The target is a MULE transposase domain-containing protein from the pea aphid, *Acyrthosiphon pisum*; the sequence below may be one domain of it. MULE transposases are linked to mobile DNA elements, which can move within genomes.

Target sequence: MVFGKLFQIIKNLILKIITRFFQQALVVNGRSVGVIFANMDAVNKYREELATVTLVGIDGTFKTVPRVPADLKCFLTIQVVFKSVSFPMVYALLGSMTEEVYAALFDIVRNILPLNYQRVCFITAN

The binder is a minibinder of 65 residues, built from three helices.

Starting binder sequence: NEKETIEEIGTLVMLVIAAQMLKNGGSSSIEELVEESTEEILKILKKRYSDEEAEKILEEIEENL

Modelled complex:
């Protein structure tokens, strides 16, 4: 099968996202209910700066999302604020928005974002 | 605007990948995941953009991730 240039560009981007950004599935009660992405190269490069962050934004999109093939309901972006600029660090795609799912998400975030959690204030944008 | 389009399409790409990962309790093959996600995204982009426009959008997404 002959693939065009656009097909190859999409494929390469998807490979990069899966191999370099994908962190883990979010599992609650034995079910995969979400997917977590983060650029760990960026996290590790800016580890010292991340330790100084005091403000973290959580931005959620609840607009109608295509439900095929999976019933995903929410796209969350976790952004750190550094020198008055927001930087997206973690992306979470969630199939439900229960307290249990959010608690599991933030356990993962604590494992992958090296923030000073004693100092950080979390705010929601929506 | 161009920034909103890049964010919207970037979100869509991640959504498609995540949906494919969760399909049937998780794909067992990275090859299948990549192929199916690529085909779905190609369909969406060809309905909305010329190949040139879509290529530009995808390059910007990669740079902003």
């Amino acid at each position: 099968m002959v693939f065009g240039k656009l097909f190859q560009i999409i494929k390469n981007l998807i490979l990069k996202i899966i191999t370099r950004f994908f962190q883990q599935a979010l599992v609650v009660n034995g079910r995969s209910v979400g997917v977590i992405f983060a650029n760990m190269d960026a996290v590790n490069k800016y580890r010292e700066e991340l330790a100084t962050v005091t403000l973290v934004g959580i931005d959620g999109t609840f607009k109608t999302v295509p439900r095929v093939p999976a019933d995903l309901k929410c796209f969350l972006t976790i952004q750190v604020v550094f020198k008055s600029v927001s930087f997206p660090m973690v992306y979470a795609l969630l199939g439900s928005m229960t307290e249990e799912v959010y608690a599991a998400l933030f356990d993962i975030v604590r494992n992958i974002l090296p923030l000073n959690y004693q100092r950080v204030c979390f705010i929601t944008a929506n | 605007n161009e920034k909103e389009t890049i964010e919207e399409i970037g979100t869509l790409v991640m959504l498609v990948i995540a949906a494919q990962m969760l399909k049937n309790g998780g794909s067992s093959s990275i090859e299948e995941l990549v192929e199916e996600s690529t085909e779905e995204i190609l369909k969406i982009l060809k309905k909305r953009y010329s190949d040139e426009e879509a290529e530009k959008i995808l390059e910007e997404i990669e740079e902003n991730l």

The site on the target has two parts. One is a helical stretch from Lys5 to Phe21, where greasy residues such as Leu6, Ile10, Ile14 and Ile17 sit among lysines. The other is a set of strands and loops, including Val35, Phe37, Val65, Pro69, Phe75 and Leu93. The binder's first helix lies mainly over the strands and loops, and its second and third helices lie along the target's helical stretch.

All structures and binding outcomes here are computer estimates based on predicted interfaces; none has been measured.

Each design below is compared with the best one so far, called the reference. At first, the reference is the starting binder.

## Methionine in place of Leu33

Were the binder to carry methionine in place of Leu33, how would it be predicted to fare against the target relative to the reference? Leu33 is in the binder's second helix, where it rests against the target's Ile18.

Result: Likely on par with the reference, which stays as it is. The model shows no lasting target contact for Met33, while the binder's Leu22 gains one with the target's Ala70. Both side chains are greasy, and the lost contact is a single one at the edge, so a small effect is plausible.

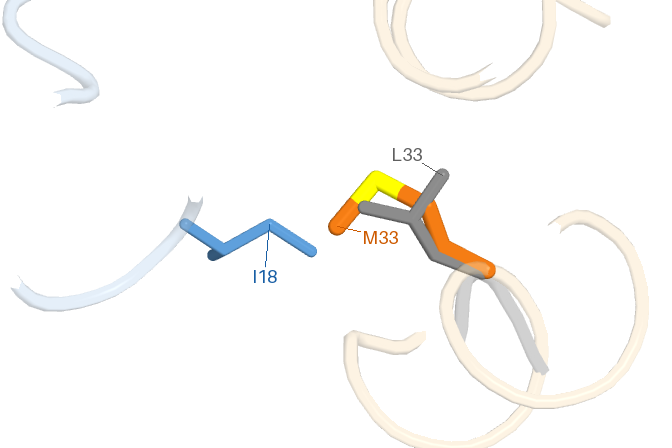
Methionine in place of the binder's Leu33 (old side chain gray, new one orange), near the target's Ile18 (blue). These views use one predicted model apiece and draw its polar contacts as dashes; some don't hold up in repeat predictions, and the text doesn't count them.

## Aspartate in place of Glu39

Is the variant with aspartate in place of Glu39 predicted to be a stronger or weaker binder than the reference? Glu39, in the second helix, makes only a glancing contact with the target's Phe7.

Result: Neither; it is predicted to bind about equally well, and the reference does not change. Asp39 has the same slight contact with Phe7. The mutation keeps the negative charge and shortens the side chain at a spot that contributes little, which probably explains the small effect.

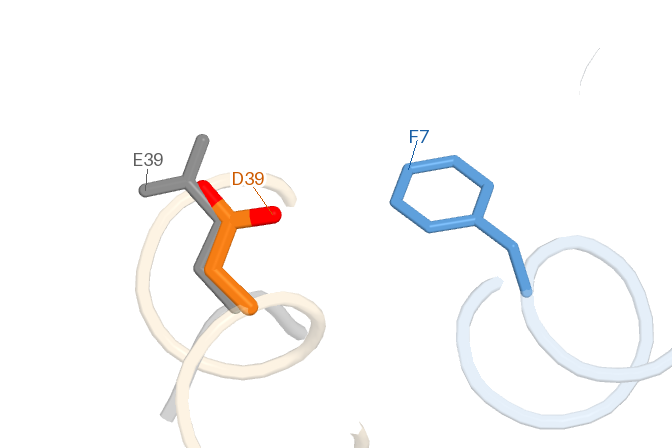
Aspartate in place of the binder's Glu39, near the target's Phe7.

## Isoleucine in place of Glu62

Should I expect isoleucine in place of Glu62 to leave predicted binding intact, or change it? Glu62 is in the third helix. It touches the target's Leu13 and Lys16, and forms a salt bridge with Lys16.

Result: Change it, for the better, according to the prediction. Ile62 gives up the salt bridge but still touches both Leu13 and Lys16. Nearby, the binder's Val13 now meets the target's Leu13 and Ile17, and its Glu59 meets Ile9. A likely reason is that a greasy side chain suits Leu13 better than a charged one does. This design becomes the reference, so Ile62 is carried forward.

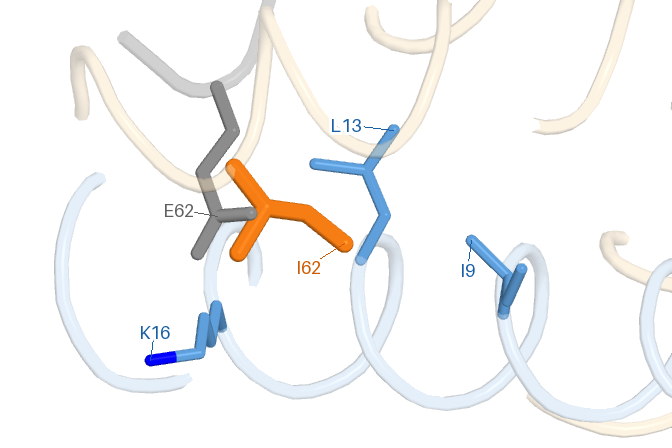
Isoleucine in place of the binder's Glu62, with the target's Ile9, Leu13 and Lys16.

## Isoleucine in place of Val34

Which better describes the variant with isoleucine in place of Val34: a predicted stronger binder than the reference, or a weaker one? Val34, in the second helix, touches the target's Lys11, Ile14 and Leu15.

Result: Neither; the two are predicted to bind equivalently, and the reference stands. Ile34 keeps Lys11 and Ile14 but loses Leu15. The two side chains are alike in character and differ by one carbon, which fits the lack of a clear change.

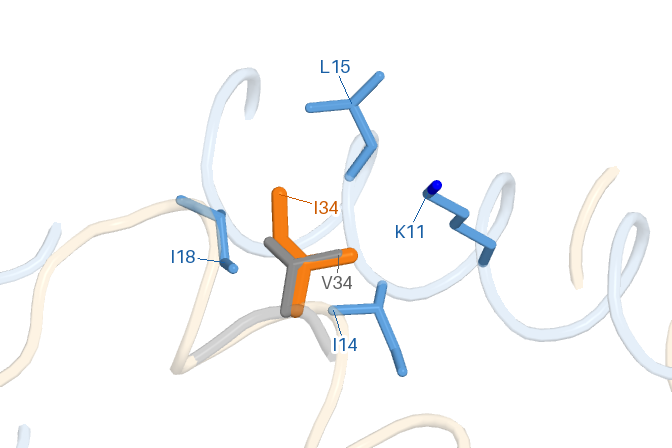
Isoleucine in place of the binder's Val34, near the target's Lys11, Ile14, Leu15 and Ile18.

## Glutamine in place of Met21, threonine in place of Leu22, alanine in place of Ile41

Tell me plainly whether these three mutations together are predicted to help or harm binding. In the first helix, Met21 touches the target's Phe22 and Val35, and Leu22 touches Ser32, Gly34 and Val35. In the second helix, Ile41 touches Ile10 and Ile14.

Result: They harm it, by a large predicted margin, and the reference is kept. The model cannot settle on a reliable placement for this binder, so there are no new contacts to interpret. Together the mutations swap large greasy side chains for polar or smaller ones, which may remove too much of the greasy contact. Which of the three matters most cannot be told.

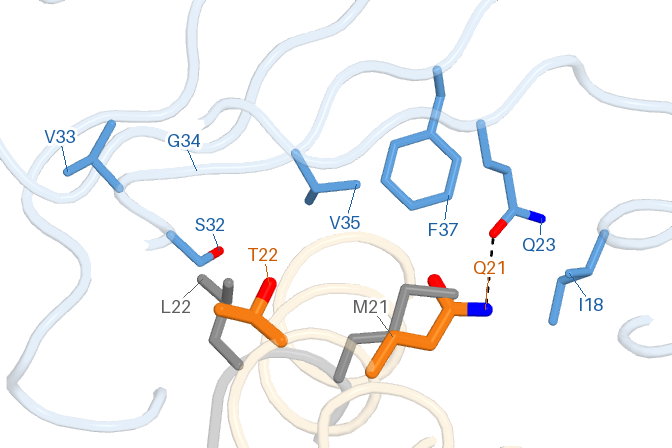
Glutamine in place of Met21 and threonine in place of Leu22 on the binder, near the target's Phe22-side neighbours Gln23, Ser32, Val35 and Phe37.

## Alanine in place of Ile17, glycine in place of Leu22, isoleucine in place of Leu45

How do these three mutations together alter the way the binder is predicted to recognise the target? In the first helix, Ile17 touches the target's Ile14, Ile17 and Phe37, while Leu22 touches Ser32, Gly34 and Val35. In the second helix, Leu45 touches Ile10.

Result: Recognition worsens greatly in the prediction, and the reference stays. Ala17 only grazes the target's Ile17 and Ile18, and Gly22 has no lasting contact. Ile45 still reaches Ile10. The binder's Ala18 also moves from Val35 and Leu93 to Phe37. Loss of greasy bulk in the first helix is the likely cause, though the mutations cannot be separated.

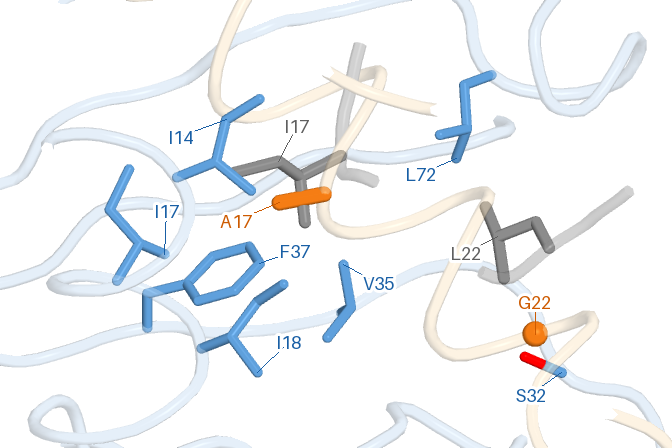
Alanine in place of Ile17 and glycine in place of Leu22 on the binder, near the target's Ile14, Ile17, Val35 and Phe37.

## Valine in place of Gln20, isoleucine in place of Val34, valine in place of Ile41

Were the binder to carry these three mutations, how would it be predicted to fare relative to the reference? Gln20, in the first helix, barely meets the target's Pro69. In the second helix, Val34 touches Lys11, Ile14 and Leu15, and Ile41 touches Ile10 and Ile14.

Result: Likely on par with the reference, which is unchanged. Val20 has no lasting contact, Ile34 keeps Lys11 and Ile14, and Val41 keeps only Ile10. The second helix stays greasy at both mutated positions, which may be why the design holds up.

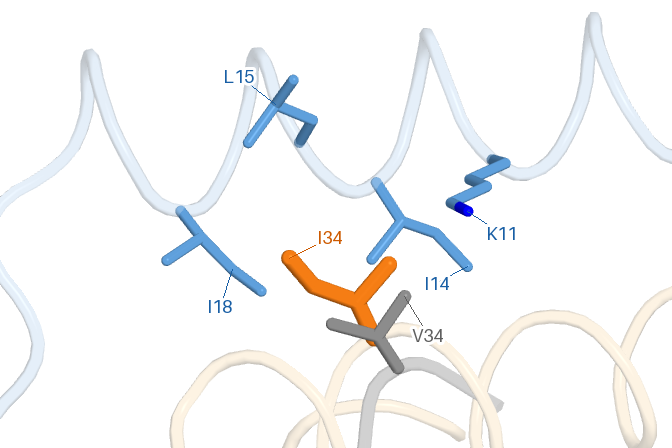
Isoleucine in place of the binder's Val34, one of this design's three mutations, near the target's Lys11, Ile14 and Leu15.

## Arginine in place of Ile17

Is the variant with arginine in place of Ile17 predicted to be a stronger or weaker binder than the reference? In the first helix, Ile17 touches the target's Ile14, Ile17 and Phe37.

Result: Weaker, and by a wide predicted margin, so the reference stays. Arg17 touches Ile18 and Phe37 and gains a hydrogen bond to the target's Gln23, but loses Ile14 and Ile17. Placing a positive charge among greasy residues is probably costly, and one hydrogen bond does not appear to make up for it.

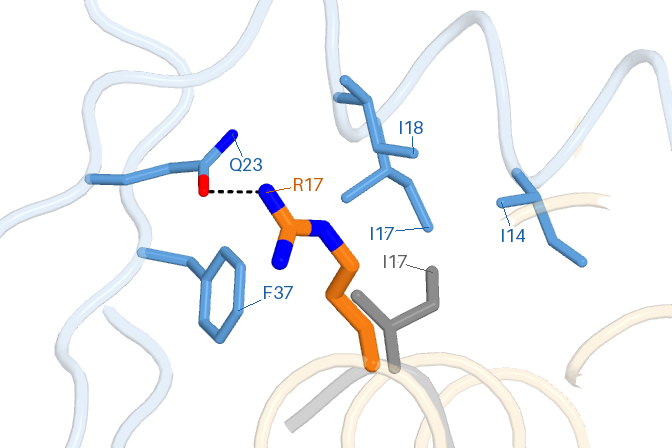
Arginine in place of the binder's Ile17, near the target's Ile14, Ile17, Gln23 and Phe37.

## Threonine in place of Leu15, alanine in place of Lys23, arginine in place of Lys46

Should I expect these three mutations to leave predicted binding intact, or change it? Leu15, in the first helix, touches the target's Val65, Pro66 and Leu93. Lys23, in the same helix, and Lys46, in the second, have no lasting target contact.

Result: Change it, for the better, by prediction. Thr15 keeps all three of Leu15's contacts, Ala23 now rests on Pro69, and Arg46 just reaches Leu6. The small, uncharged Ala23 may suit Pro69 better than a lysine, but the gain belongs to the set and cannot be assigned to one mutation. This design is the new reference: Thr15, Ala23 and Arg46 join Ile62.

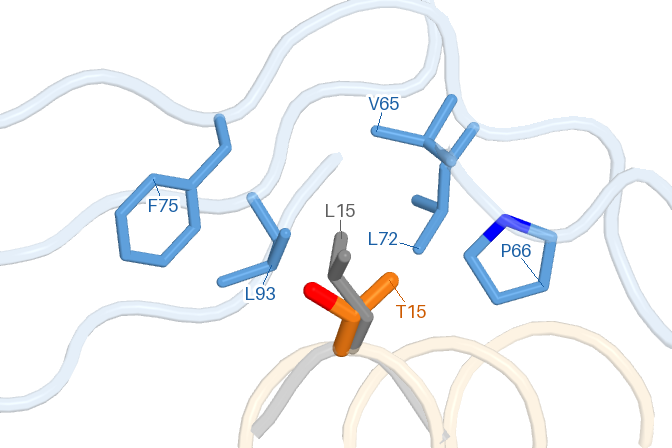
Threonine in place of the binder's Leu15, near the target's Val65, Pro66 and Leu93.

## Proline in place of Ala18, glycine in place of Ala19, glutamine in place of Glu35

Which better describes this triple variant: a predicted stronger binder than the reference, or a weaker one? In the first helix, Ala18 touches the target's Val35 and Leu93, and Ala19 touches Pro69. Glu35, in the second helix, has no lasting contact.

Result: A weaker one, by a large predicted margin; the reference stays. Pro18 touches Val35 and Phe37, Gly19 loses Pro69, and Gln35 only brushes Phe3 and Phe7. Proline and glycine both tend to disrupt helices, so the first helix may be less stable, though the three effects are not separated.

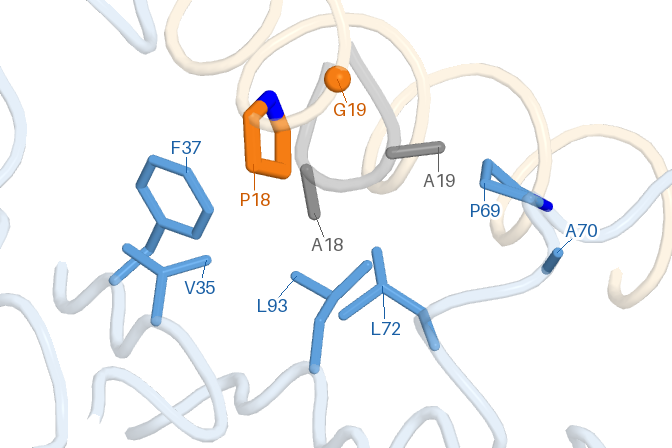
Proline in place of Ala18 and glycine in place of Ala19 on the binder, near the target's Val35, Phe37, Pro69 and Leu93.

## Phenylalanine in place of Leu65

Tell me plainly whether phenylalanine in place of Leu65 is predicted to help or harm binding. Leu65, the binder's last residue, sits in a loop and touches the target's Leu13, Lys16 and Phe21.

Result: It harms binding, according to the prediction, and the reference is kept. Phe65 touches Ile17 and Phe21, and its backbone forms a hydrogen bond to Lys16. Elsewhere, the binder's Glu55 loses its salt bridge with the target's Lys5. The larger aromatic ring may fit less well here than leucine, as it no longer meets Leu13.

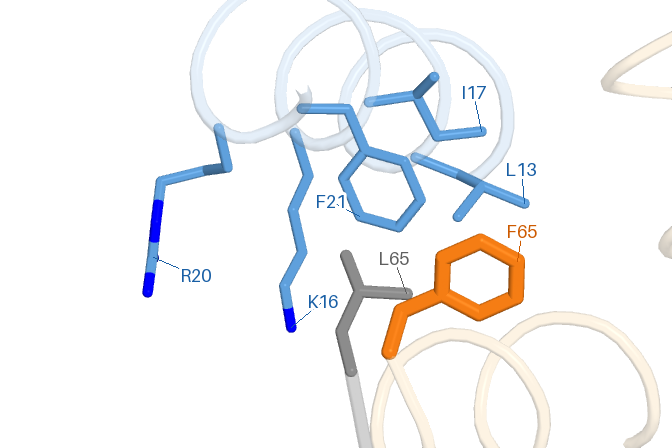
Phenylalanine in place of the binder's Leu65, near the target's Leu13, Lys16, Ile17 and Phe21.

## Phenylalanine in place of Asp51

How does phenylalanine in place of Asp51 alter the way the binder is predicted to recognise the target? Asp51, in the third helix, touches the target's Leu6.

Result: Recognition is essentially unchanged in the prediction, and the reference stays. Phe51 also touches Leu6, while the binder's Leu45 loses its contact with Ile10. A greasy ring should suit Leu6, but any benefit may be offset by that loss.

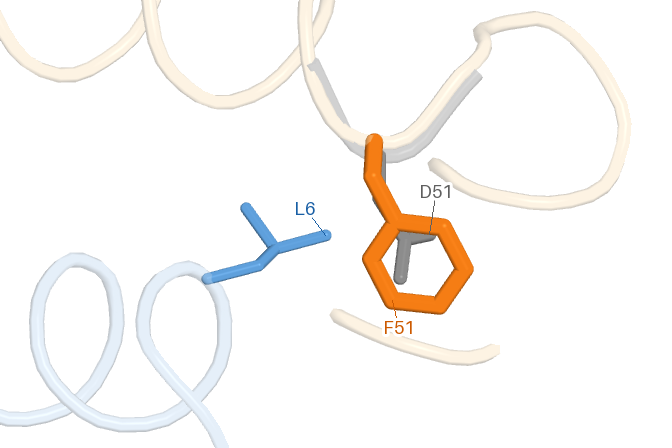
Phenylalanine in place of the binder's Asp51, near the target's Leu6.

## Isoleucine in place of Met21

Were the binder to carry isoleucine in place of Met21, how would it be predicted to fare relative to the reference? Met21, in the first helix, touches the target's Phe22 and Val35.

Result: Likely on par with the reference, which does not change. Ile21 keeps both contacts, and the binder's Ser37 gains one with Ile14. One greasy side chain replaces another, which fits the near-equal prediction.

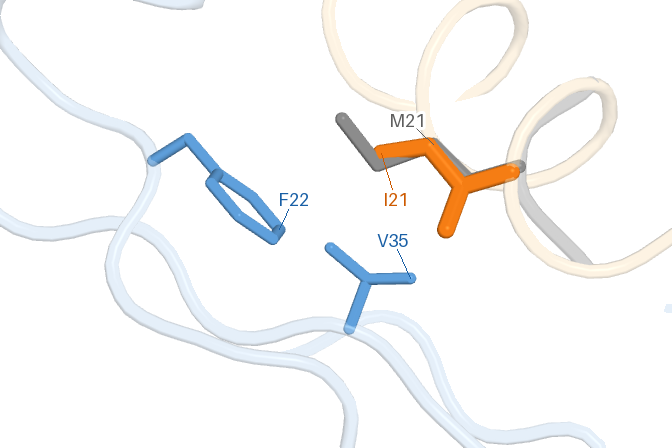
Isoleucine in place of the binder's Met21, near the target's Phe22 and Val35.

## Tryptophan in place of Thr15, isoleucine in place of Thr38, glutamate in place of Leu65

Is this triple variant predicted to be a stronger or weaker binder than the reference? Thr15, in the first helix, touches the target's Val65, Pro66 and Leu93. Thr38, in the second, touches Phe7, Ile10 and Lys11. Leu65, in the end loop, touches Leu13, Lys16 and Phe21.

Result: Weaker, by a large predicted margin; the reference stands. Trp15 spreads over more of the target, adding Leu72, Lys73, Cys74 and Phe75. Ile38 keeps its contacts. Glu65 gains a salt bridge with Arg20 but loses Leu13 and Phe21. Swapping a greasy residue for a charged one at position 65 may contribute, but the mutations cannot be told apart.

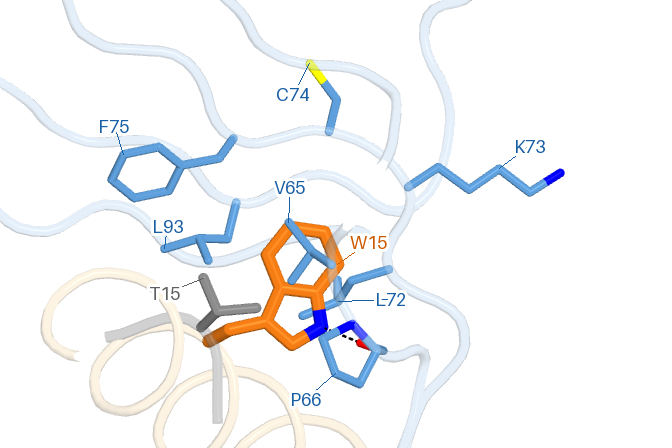
Tryptophan in place of the binder's Thr15, near the target's Val65, Pro66, Phe75 and Leu93.

## Glutamate in place of Ala54

Should I expect glutamate in place of Ala54 to leave predicted binding intact, or change it? Ala54, in the third helix, touches the target's Leu6.

Result: Change it, very much for the worse, in the prediction; the reference is kept. Glu54 still touches Leu6, but the binder's Asp51 and Glu55 both lose that residue, and Glu55 also loses its salt bridge with Lys5. The larger, charged side chain probably disturbs a spot that suits a small one.

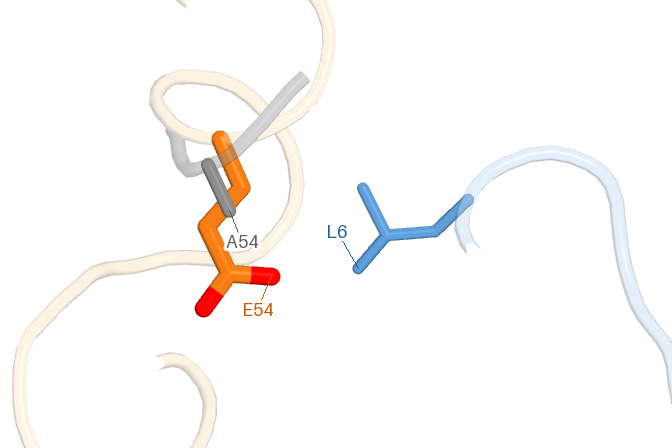
Glutamate in place of the binder's Ala54, near the target's Leu6.

## Leucine in place of Gln20, alanine in place of Leu33, methionine in place of Ile61

Which better describes this triple variant: a predicted stronger binder than the reference, or a weaker one? Gln20, in the first helix, touches the target's Pro69. Leu33, in the second, touches Ile18, and Ile61, in the third, touches Leu13.

Result: A weaker one, by prediction, so the reference stays. Leu20 and Met61 keep their contacts, while Ala33 loses Ile18. The binder's Glu35 gains a salt bridge with Lys11. The loss of greasy bulk at position 33 may matter, but the contacts do not settle it.

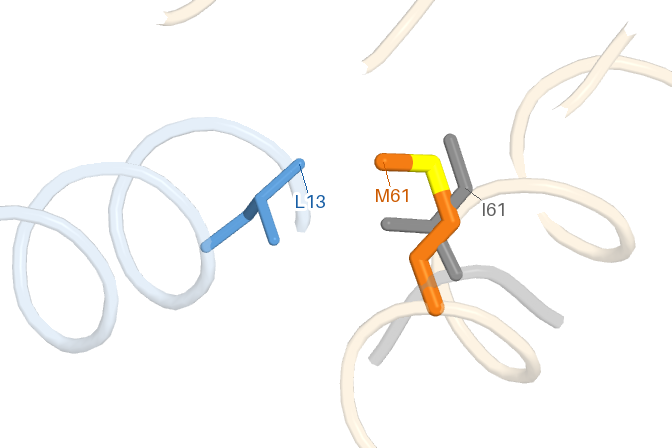
Methionine in place of the binder's Ile61, near the target's Leu13.

## Phenylalanine in place of Ala19

Tell me plainly whether phenylalanine in place of Ala19 is predicted to help or harm binding. Ala19, in the first helix, touches the target's Pro69.

Result: It harms binding, in the model's estimate, and the reference is unchanged. Phe19 touches Val68 and Ala70 as well as Pro69, so the contacts alone do not explain the drop. The ring may simply be too large for this spot.

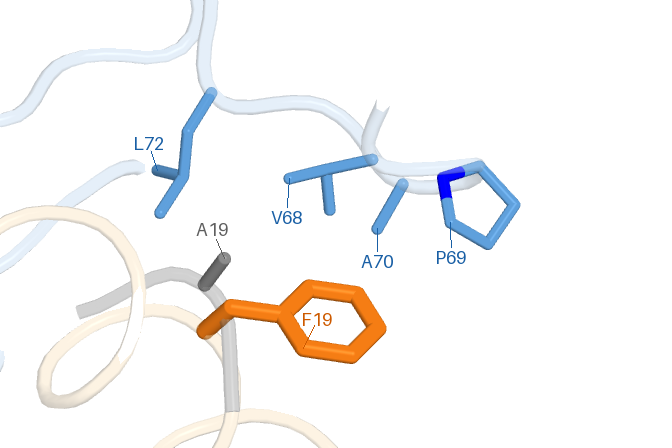
Phenylalanine in place of the binder's Ala19, near the target's Val68, Pro69 and Ala70.

## The best design and what this target wants

The overall best is the last reference: the starting binder with Thr15, Ala23, Arg46 and Ile62. It is predicted to bind far better than the start.

Final binder sequence: NEKETIEEIGTLVMTVIAAQMLANGGSSSIEELVEESTEEILKILRKRYSDEEAEKILEEIIENL

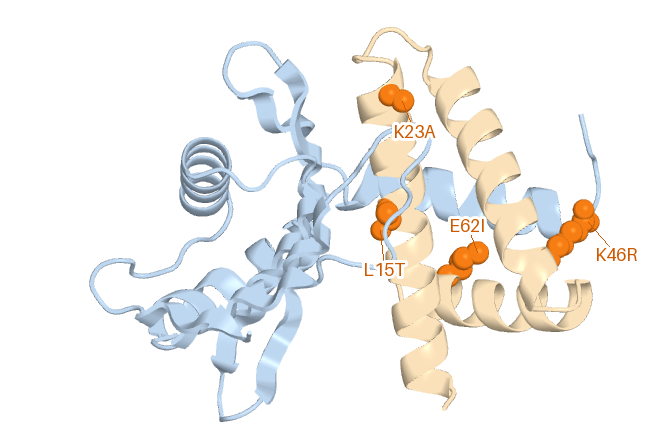
The whole final complex, with the target pale blue, the binder pale orange, and the side chains that differ from the start shown as orange spheres.

The predictions favor a greasy core in the binder's first helix. Ile17 sits against the target's Ile14, Ile17 and Phe37, and arginine there is predicted to be very harmful on its own. Leu22 appears to need its bulk too, though it was only changed alongside other residues. Position 21 accepts methionine or isoleucine.

Near the target's Pro69, the predictions favor a small residue at position 19, where phenylalanine alone does harm. Thr15 and Ala23 belong to a favorable set, but their separate shares are unknown.

Along the target's helical stretch, the second helix does well with greasy side chains. Position 34 accepts valine or isoleucine, and position 33 accepts leucine or methionine. In the third helix, isoleucine at position 62 is favored over glutamate, even at the cost of a salt bridge. Ala54 is best kept small and uncharged, and leucine is preferred to phenylalanine at position 65. Glu55, which pairs with the target's Lys5, was never changed itself, but it loses that pairing in two of the weaker designs, so it seems sensible to keep.

What to avoid, then, is charge placed into the greasy centre, bulk forced into small spots, and several large greasy residues trimmed at once. More contacts, or one new polar bond, do not guarantee a better prediction.